Student: The target is a Streptomyces 3-hydroxyacyl-ACP dehydratase: MTAPSVSLLGLEPRSVLRDGGAVTARATVDPGHEVFPGHYPGFPVLPGVCLIEYADRSILFDQRRLDRERELVAVDRCRFRAPVFPGDELTLRVEYADGDDAAPELRSDVVVSTGRGRVAELRLRHRTVATGAGR

The starting binder is a nanobody: QVQLVESGGGLVQAGGSLRLSCAASGRTFSIFLMGWYRQAPGKQRELVAAIFLIGRAKYGDFVKGRFTISRGNAKNTVYLQMNSLSVEDTAVYYCAAGTFDDIEGTVRIYKDFNYWGQGTQVTVSS

Co-folded model of the target and the binder:
């Protein structure tokens, strides 16, 4: 039995909602996540790269329900503003800079927040993947 | 900074199997991507396999299901299980890592690897 498909970083969005072309995703940081004993002993903090994965998964989920297959190809900006702690409620907001149907690349401006405010700002690019496993 | 240490290379007969390991040390919490590239004499370095931070894997087309990349339990170690090896798999295999810290510039996934190992020779004999 292989490990569950959820990564060691453990952030699955509970919900991904559309509002006009913006996307909001929500998740809870599992206090039992195995990363916390080692990051850091006595002061558990979610590694910042987990927020990149969370944003990617949320965008892919949003796009797939619109029948669009995407693949992350670049991180154009990544700023971590504040720590994320076990049990935090994460709210992610995505705005697609050129609309949600942009091709060949989708550009996404992402803000991640907790109850204490903004914790990260990301800018991501996804390429459009041809259906039917093109080249 | 990050250091990468490969192990598991060597000689193997065609049809055989080999498992490569790569362990990362240093500032490993910024690593979002680890992977394997190979380079045979006279050829360009090519992607063998890469595993995105959370277990998402990508493979070079020549792999054709023969190789599997996996990540060690919560450690910054990746493995490459290579099965059904042929002479064409003979190459130096390099571990590579992509990292983030707060950055202003672009990092291109699968292209802008920051750190590379010394490489390990895999030789497949017929």
């Amino acid at each position: 039995m292989t490990a569950p498909s959820v990564s060691l970083l453990g952030l699955e969005p509970r919900s991904v909602l559309r509002d006009g072309g913006a996307v909001t995703a929500r998740a809870t940081v599992d206090p039992g996540h195995e990363v916390f004993p080692g990051h850091y002993p006595g002061f558990p903090v979610l590694p910042g790269v987990c927020l990149i994965e969370y944003a990617d998964r949320s965008i892919l989920f949003d796009q797939r329900r619109l029948d669009r297959e995407r693949e992350l190809v670049a991180v154009d900006r990544c700023r971590f503003r504040a720590p994320v702690f076990p049990g935090d409620e994460l709210t992610l907001r995505v705005e697609y800079a050129d609309g949600d149907d942009a091709a060949p690349e989708l550009r996404s401006d992402v803000v991640v927040s907790t109850g204490r405010g903004r914790v990260a700002e990301l800018r991501l690019r996804h390429r459009t993947v041809a259906t039917g496993a093109g080249r | 900074q990050v250091q990468l240490v490969e192990s598991g290379g060597g000689l193997v007969q065609a049809g055989g199997s080999l498992r490569l390991s790569c362990a990362a040390s240093g500032r490993t919490f910024s690593i979002f991507l680890m992977g394997w590239y190979r380079q045979a004499p006279g050829k360009q370095r090519e992607l063998v396999a890469a595993i995105f931070l959370i277990g998402r894997a990508k493979y070079g087309d020549f792999v054709k299901g023969r190789f599997t990349i996996s990540r060690g339990n919560a450690k910054n170690t990746v493995y490459l299980q290579m099965n059904s090896l042929s002479v064409e798999d003979t190459a130096v295999y390099y571990c590579a890592a992509g990292t983030f810290d707060d950055i202003e510039g672009t990092v291109r996934i699968y292209k802008d690897f920051n750190y590379w190992g010394q490489g390990t020779q895999v030789t497949v004999s017929s």

Where do they meet?

Tutor: With each chain numbered sequentially, the nanobody's CDR3 pairs its backbone with a target strand at V73, V75 and C78, and rests against the target's helical V49 and I52. CDR2 forms salt bridges with target D56 and E71, while CDR1 meets target loop residues H39 and P47. All structures and binding effects here are computed and would need confirming by experiment.

Student: How does the candidate with F100L in CDR3 fare?

Tutor: It scores above the start and becomes the incumbent. Phenylalanine packs against target V49, I52 and V75, and leucine keeps the latter two. A smaller hydrophobic side chain may fit this patch more comfortably.

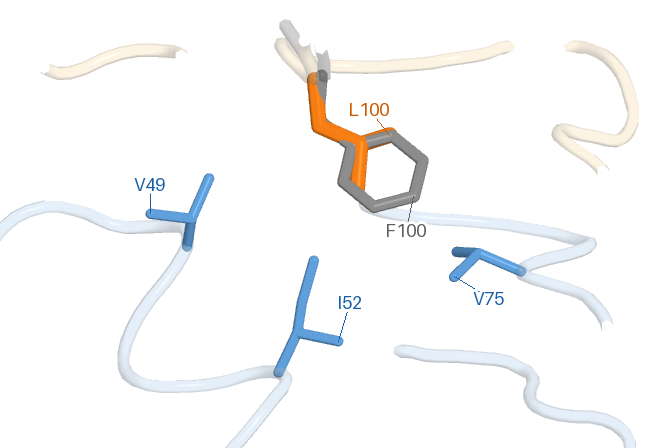
F100L beside target V49, I52 and V75, with the old side chain gray, the new one orange and target residues blue. Throughout, dashed lines are the polar contacts of just the one model drawn; the description keeps to bonds found in a majority of the models.

Student: What about F52Y in CDR2?

Tutor: Predicted affinity is far lower. Phenylalanine lies against target E53 and L72, whereas the tyrosine candidate cannot be placed reliably. Perhaps there is no room for the hydroxyl.

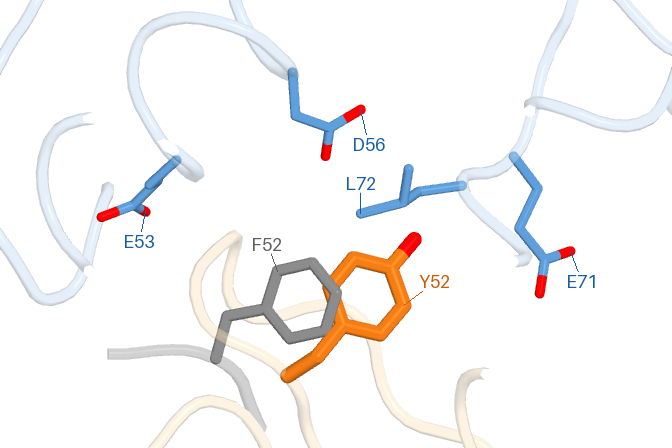
F52Y near target E53, D56, E71 and L72.

Student: And G105H in CDR3?

Tutor: It is predicted to be neutral, so the incumbent stays. Glycine and histidine both only graze target V75 and D76.

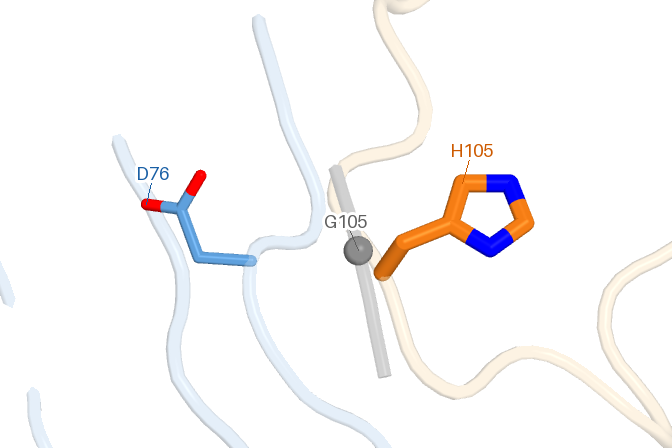
G105H beside target D76.

Student: What does S30G do in CDR1?

Tutor: It scores level with the incumbent. Either residue makes only faint contact with target V49, so the hydroxyl seems dispensable.

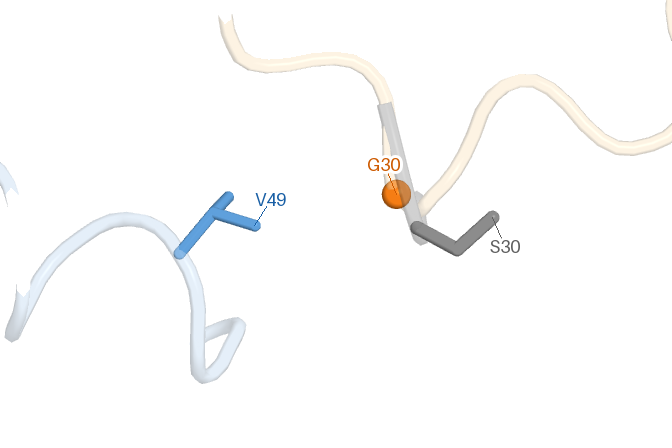
S30G beside target V49.

Student: How about Y110H in CDR3?

Tutor: It scores far below the incumbent. Tyrosine merely brushes target E71 and L72, yet histidine leaves the binding pose uncertain. Those light contacts do not explain the loss.

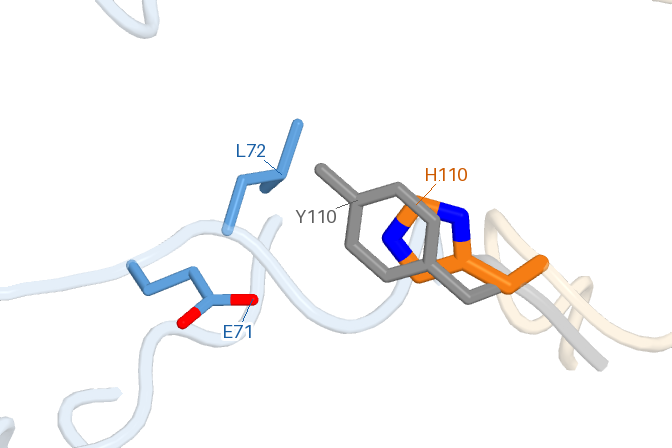
Y110H near target E71 and L72.

Student: What happens with K58H+V107L, in CDR2 and CDR3?

Tutor: The pair is predicted to be strongly deleterious. In the incumbent, K58 only skims target E71, and V107 shares a backbone hydrogen bond with target V75. No dependable pose emerges afterward, and this candidate cannot separate the two changes.

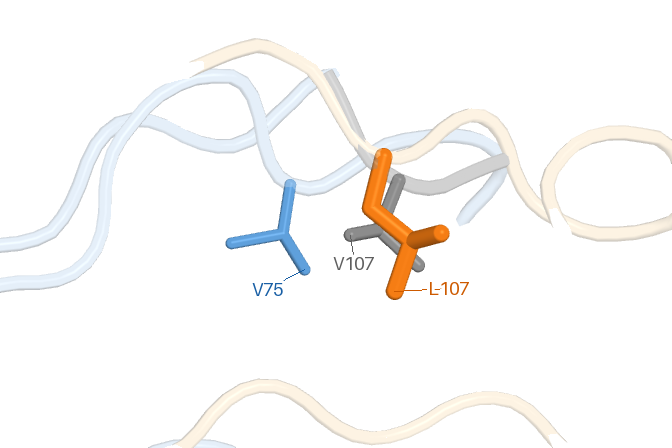
V107L beside target V75.

Student: And D102W in CDR3?

Tutor: Predicted affinity is much lower. Aspartate rests against target R79 and hydrogen-bonds to the backbone of target F80. The tryptophan candidate has no reliable pose, plausibly because a bulky ring cannot replace that small hydrogen-bond acceptor.

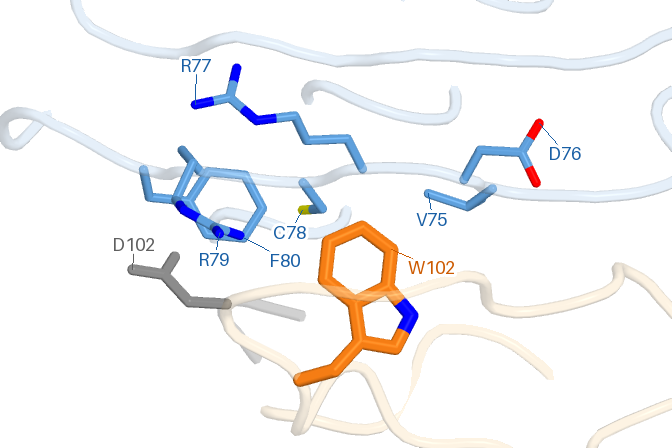
D102W laid onto the earlier design's pose, along target V75 to F80.

Student: What does I54G do in CDR2?

Tutor: It scores far above the incumbent and is carried forward with F100L. Isoleucine packs against target L8 and E53, while glycine hydrogen-bonds through its backbone to target E53 and R57. Removing the side chain probably lets the loop approach the helix. Elsewhere, binder Y110 gains packing with target E71, and binder F52 loses target L72.

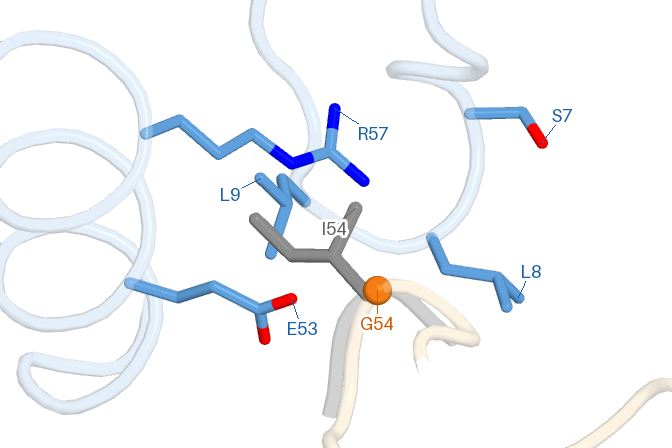
I54G among target S7, L8, L9, E53 and R57.

Student: And G54W at the same position?

Tutor: It is predicted to be deleterious, so glycine stays. Tryptophan touches target E53 but lacks the backbone bonds, again suggesting that bulk obstructs them. Binder L53 also loses target L9, and binder Y110 loses target E71.

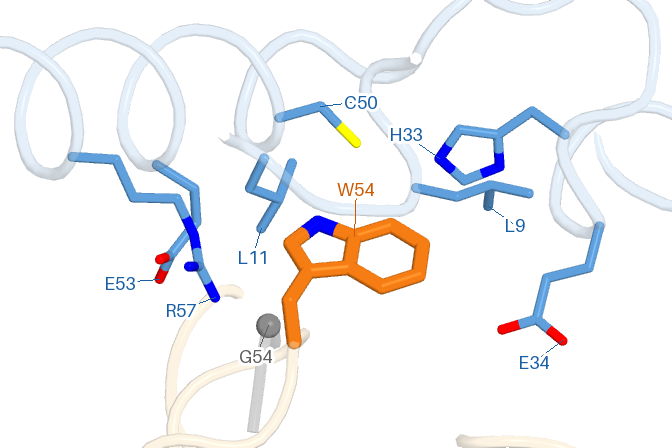
G54W with nearby target residues, including L9, E53 and R57.

Student: How does T106S in CDR3 compare?

Tutor: It scores far below the incumbent. Serine keeps the hydrogen bond to target D76 and even packs against it, so local contacts do not explain the drop. Binder F29 loses target V35 and binder Y110 loses target E71, hinting that threonine's methyl helps maintain the wider fit.

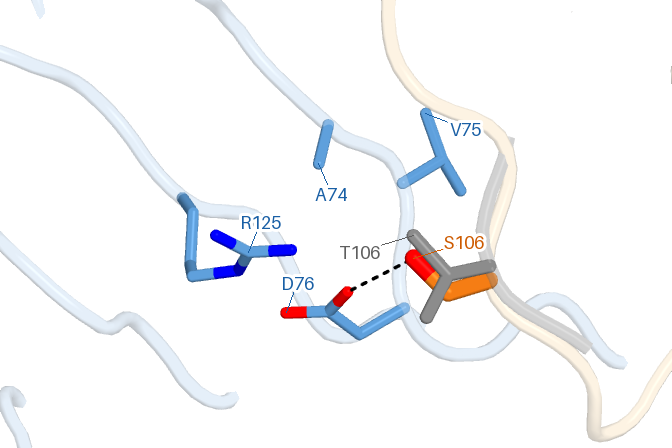
T106S near target A74, V75, D76 and R125.

Student: What about F29G+G98L, in CDR1 and CDR3?

Tutor: Predicted affinity is higher, and both changes join the incumbent. F29 packs against target V35, G38 and H39, while glycine only grazes the target. Position 98 has no steady contact before or after. Binder F32 gains target I52, E53 and L72, although binder L100 loses target V75. This repacking may explain the gain, but neither change can take sole credit.

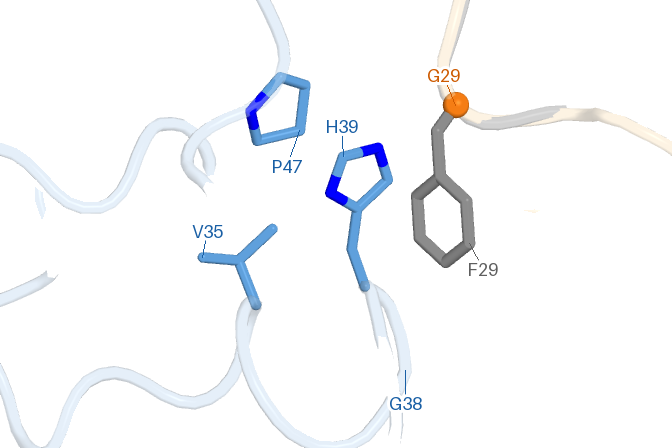
F29G near target V35, G38, H39 and P47.

Student: What does F32D do in CDR1?

Tutor: It is predicted to be strongly deleterious. The ring spans target V49, I52, E53 and L72, and aspartate keeps only V49. A negative charge probably suits neither the hydrophobic patch nor target E53. Binder L53 and G54 also lose backbone bonds to target E53 and R57, respectively.

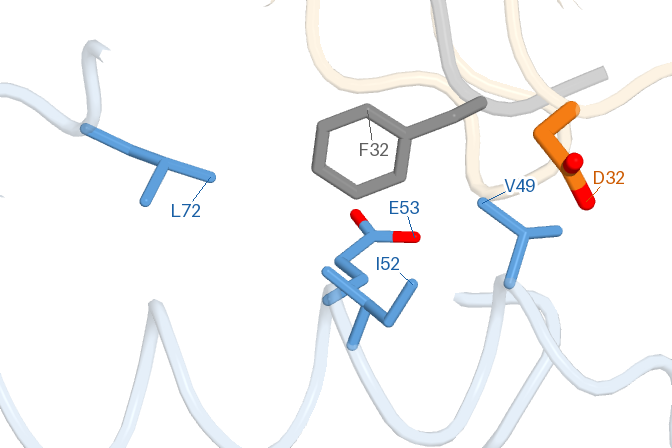
F32D among target V49, I52, E53 and L72.

Student: And K58H alone?

Tutor: It is predicted to be neutral, and lysine stays. Packing and a salt bridge with target E71 give way to a hydrogen bond, while a likely repulsion from target R127 disappears. This casts suspicion on V107L in the earlier pair, though the incumbent has since changed.

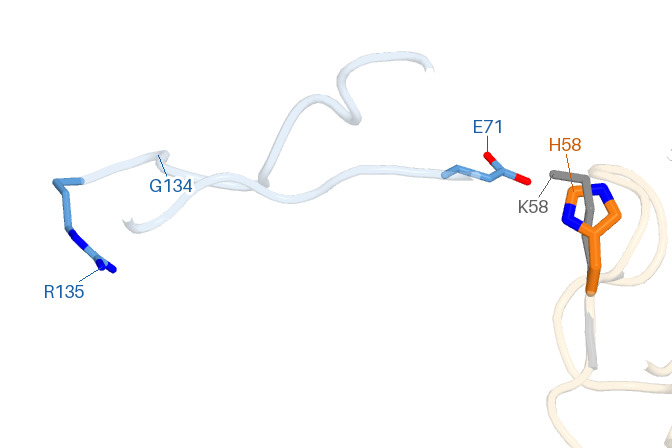
K58H near target E71, G134 and R135.

Student: How about S30F in CDR1?

Tutor: Predicted affinity is about the same. Serine grazes target V49, and the ring adds only a glancing contact with target Y40. As with glycine, little seems to depend on this side chain.

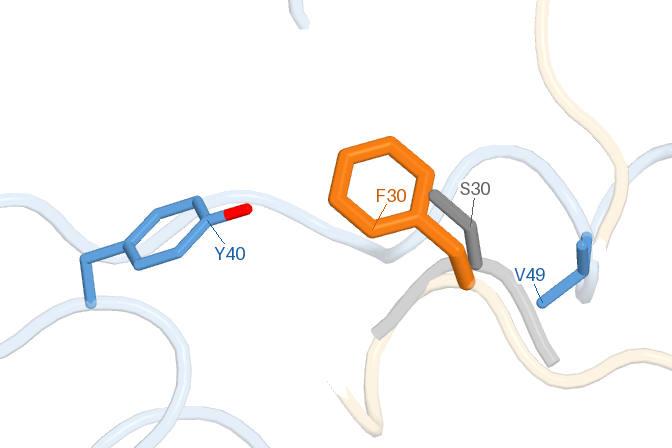
S30F near target Y40 and V49.

Student: What about L53F in CDR2?

Tutor: It scores level, so leucine remains. Both residues pack against target L9 and make a backbone hydrogen bond to target E53. The ring adds target C50, but binder Y110 loses target E71, possibly offsetting that.

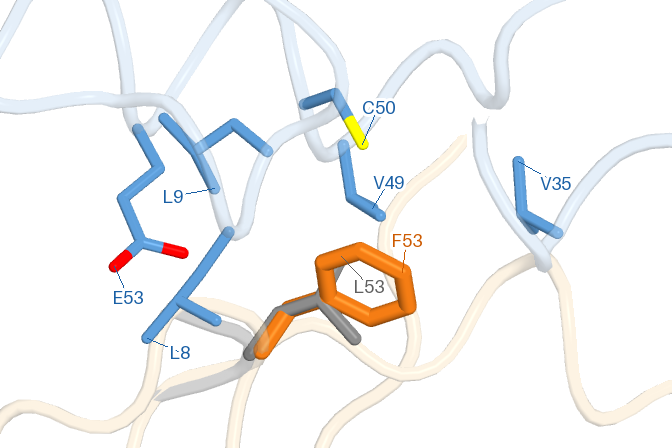
L53F with surrounding target residues, including L9, C50 and E53.

Student: And G29S+I103T, in CDR1 and CDR3?

Tutor: Together they are predicted to be neutral and are not kept. Serine packs against target H39 and P47 and hydrogen-bonds to the histidine. Threonine keeps the backbone bonds to target C78 and R79 and adds a bond to C78, but loses isoleucine's packing with target V75 and R77. Gains and losses may cancel.

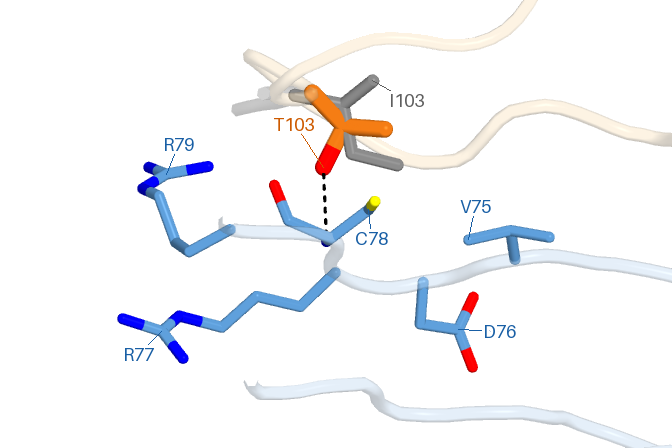
I103T along target V75 to R79.

Student: What does L100T do in CDR3?

Tutor: It scores below the incumbent. Leucine sits against target I52, which threonine scarcely reaches, and binder D102 loses its packing with target R79. Taken with phenylalanine, this suggests a preference for a medium-sized hydrophobic residue.

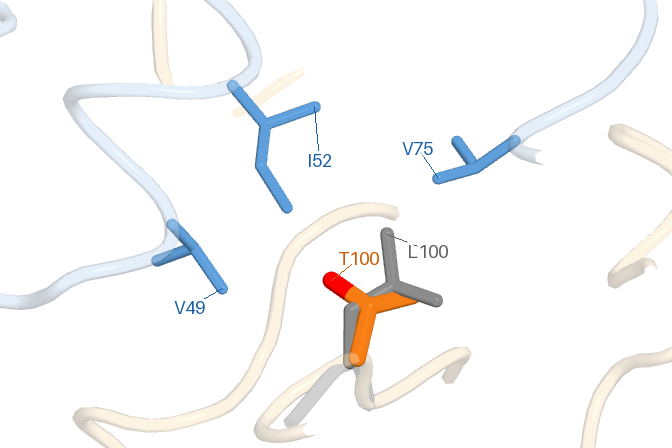
L100T near target V49, I52 and V75.

Student: And R108K in CDR3?

Tutor: Predicted affinity is essentially unchanged, so arginine stays. Both residues are positively charged, and both only brush target V73 and A74.

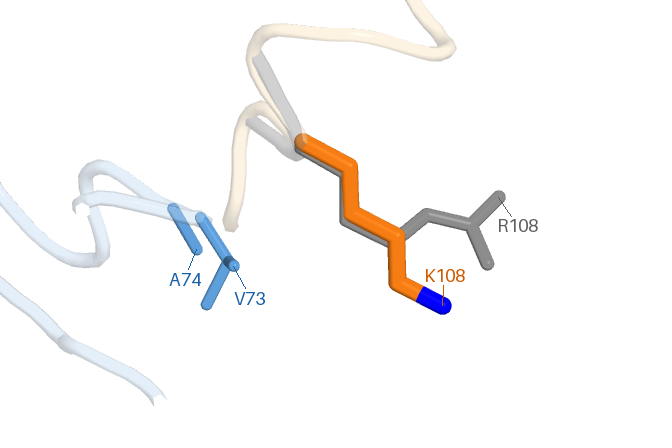
R108K near target V73 and A74.

Student: Which candidate ranks highest overall?

Tutor: The one carrying F29G+I54G+G98L+F100L, which scores far above the start and has a confidently predicted interface: QVQLVESGGGLVQAGGSLRLSCAASGRTGSIFLMGWYRQAPGKQRELVAAIFLGGRAKYGDFVKGRFTISRGNAKNTVYLQMNSLSVEDTAVYYCAALTLDDIEGTVRIYKDFNYWGQGTQVTVSS

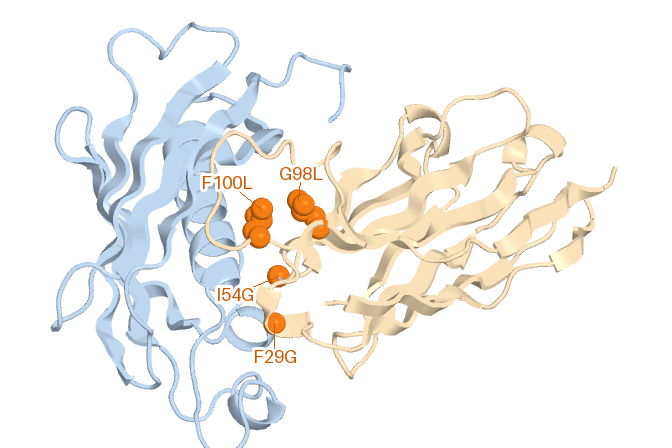
The final complex, with the target pale blue, the binder pale orange and side chains that differ from the start as orange spheres.

Student: So what does this target want from a binder?

Tutor: The predictions favor a CDR3 running along the target strand, with binder I103, V107 and I109 pairing backbones with target C78, V75 and V73. Alongside, they favor aspartate at binder position 102, bonded to the backbone of target F80, and threonine at 106, bonded to target D76.

Against the target helix, they favor hydrophobic F32 and L100 on the binder, an unsubstituted ring at F52, and glycine at 54, whose backbone reaches target E53 and R57. Binder R56, K58 and E104 form salt bridges with target D56, E71 and R79, respectively, though histidine serves about as well at 58. Binder Y110 also rests against target E71.

The predictions disfavor bulk at binder positions 54 and 102, negative charge at 32 and a small polar residue at 100. Even the mild-looking F52Y, T106S and Y110H carry large predicted costs, and V107L is suspect. Binder positions 30, 105 and 108 tolerate the changes tried but gain nothing from them.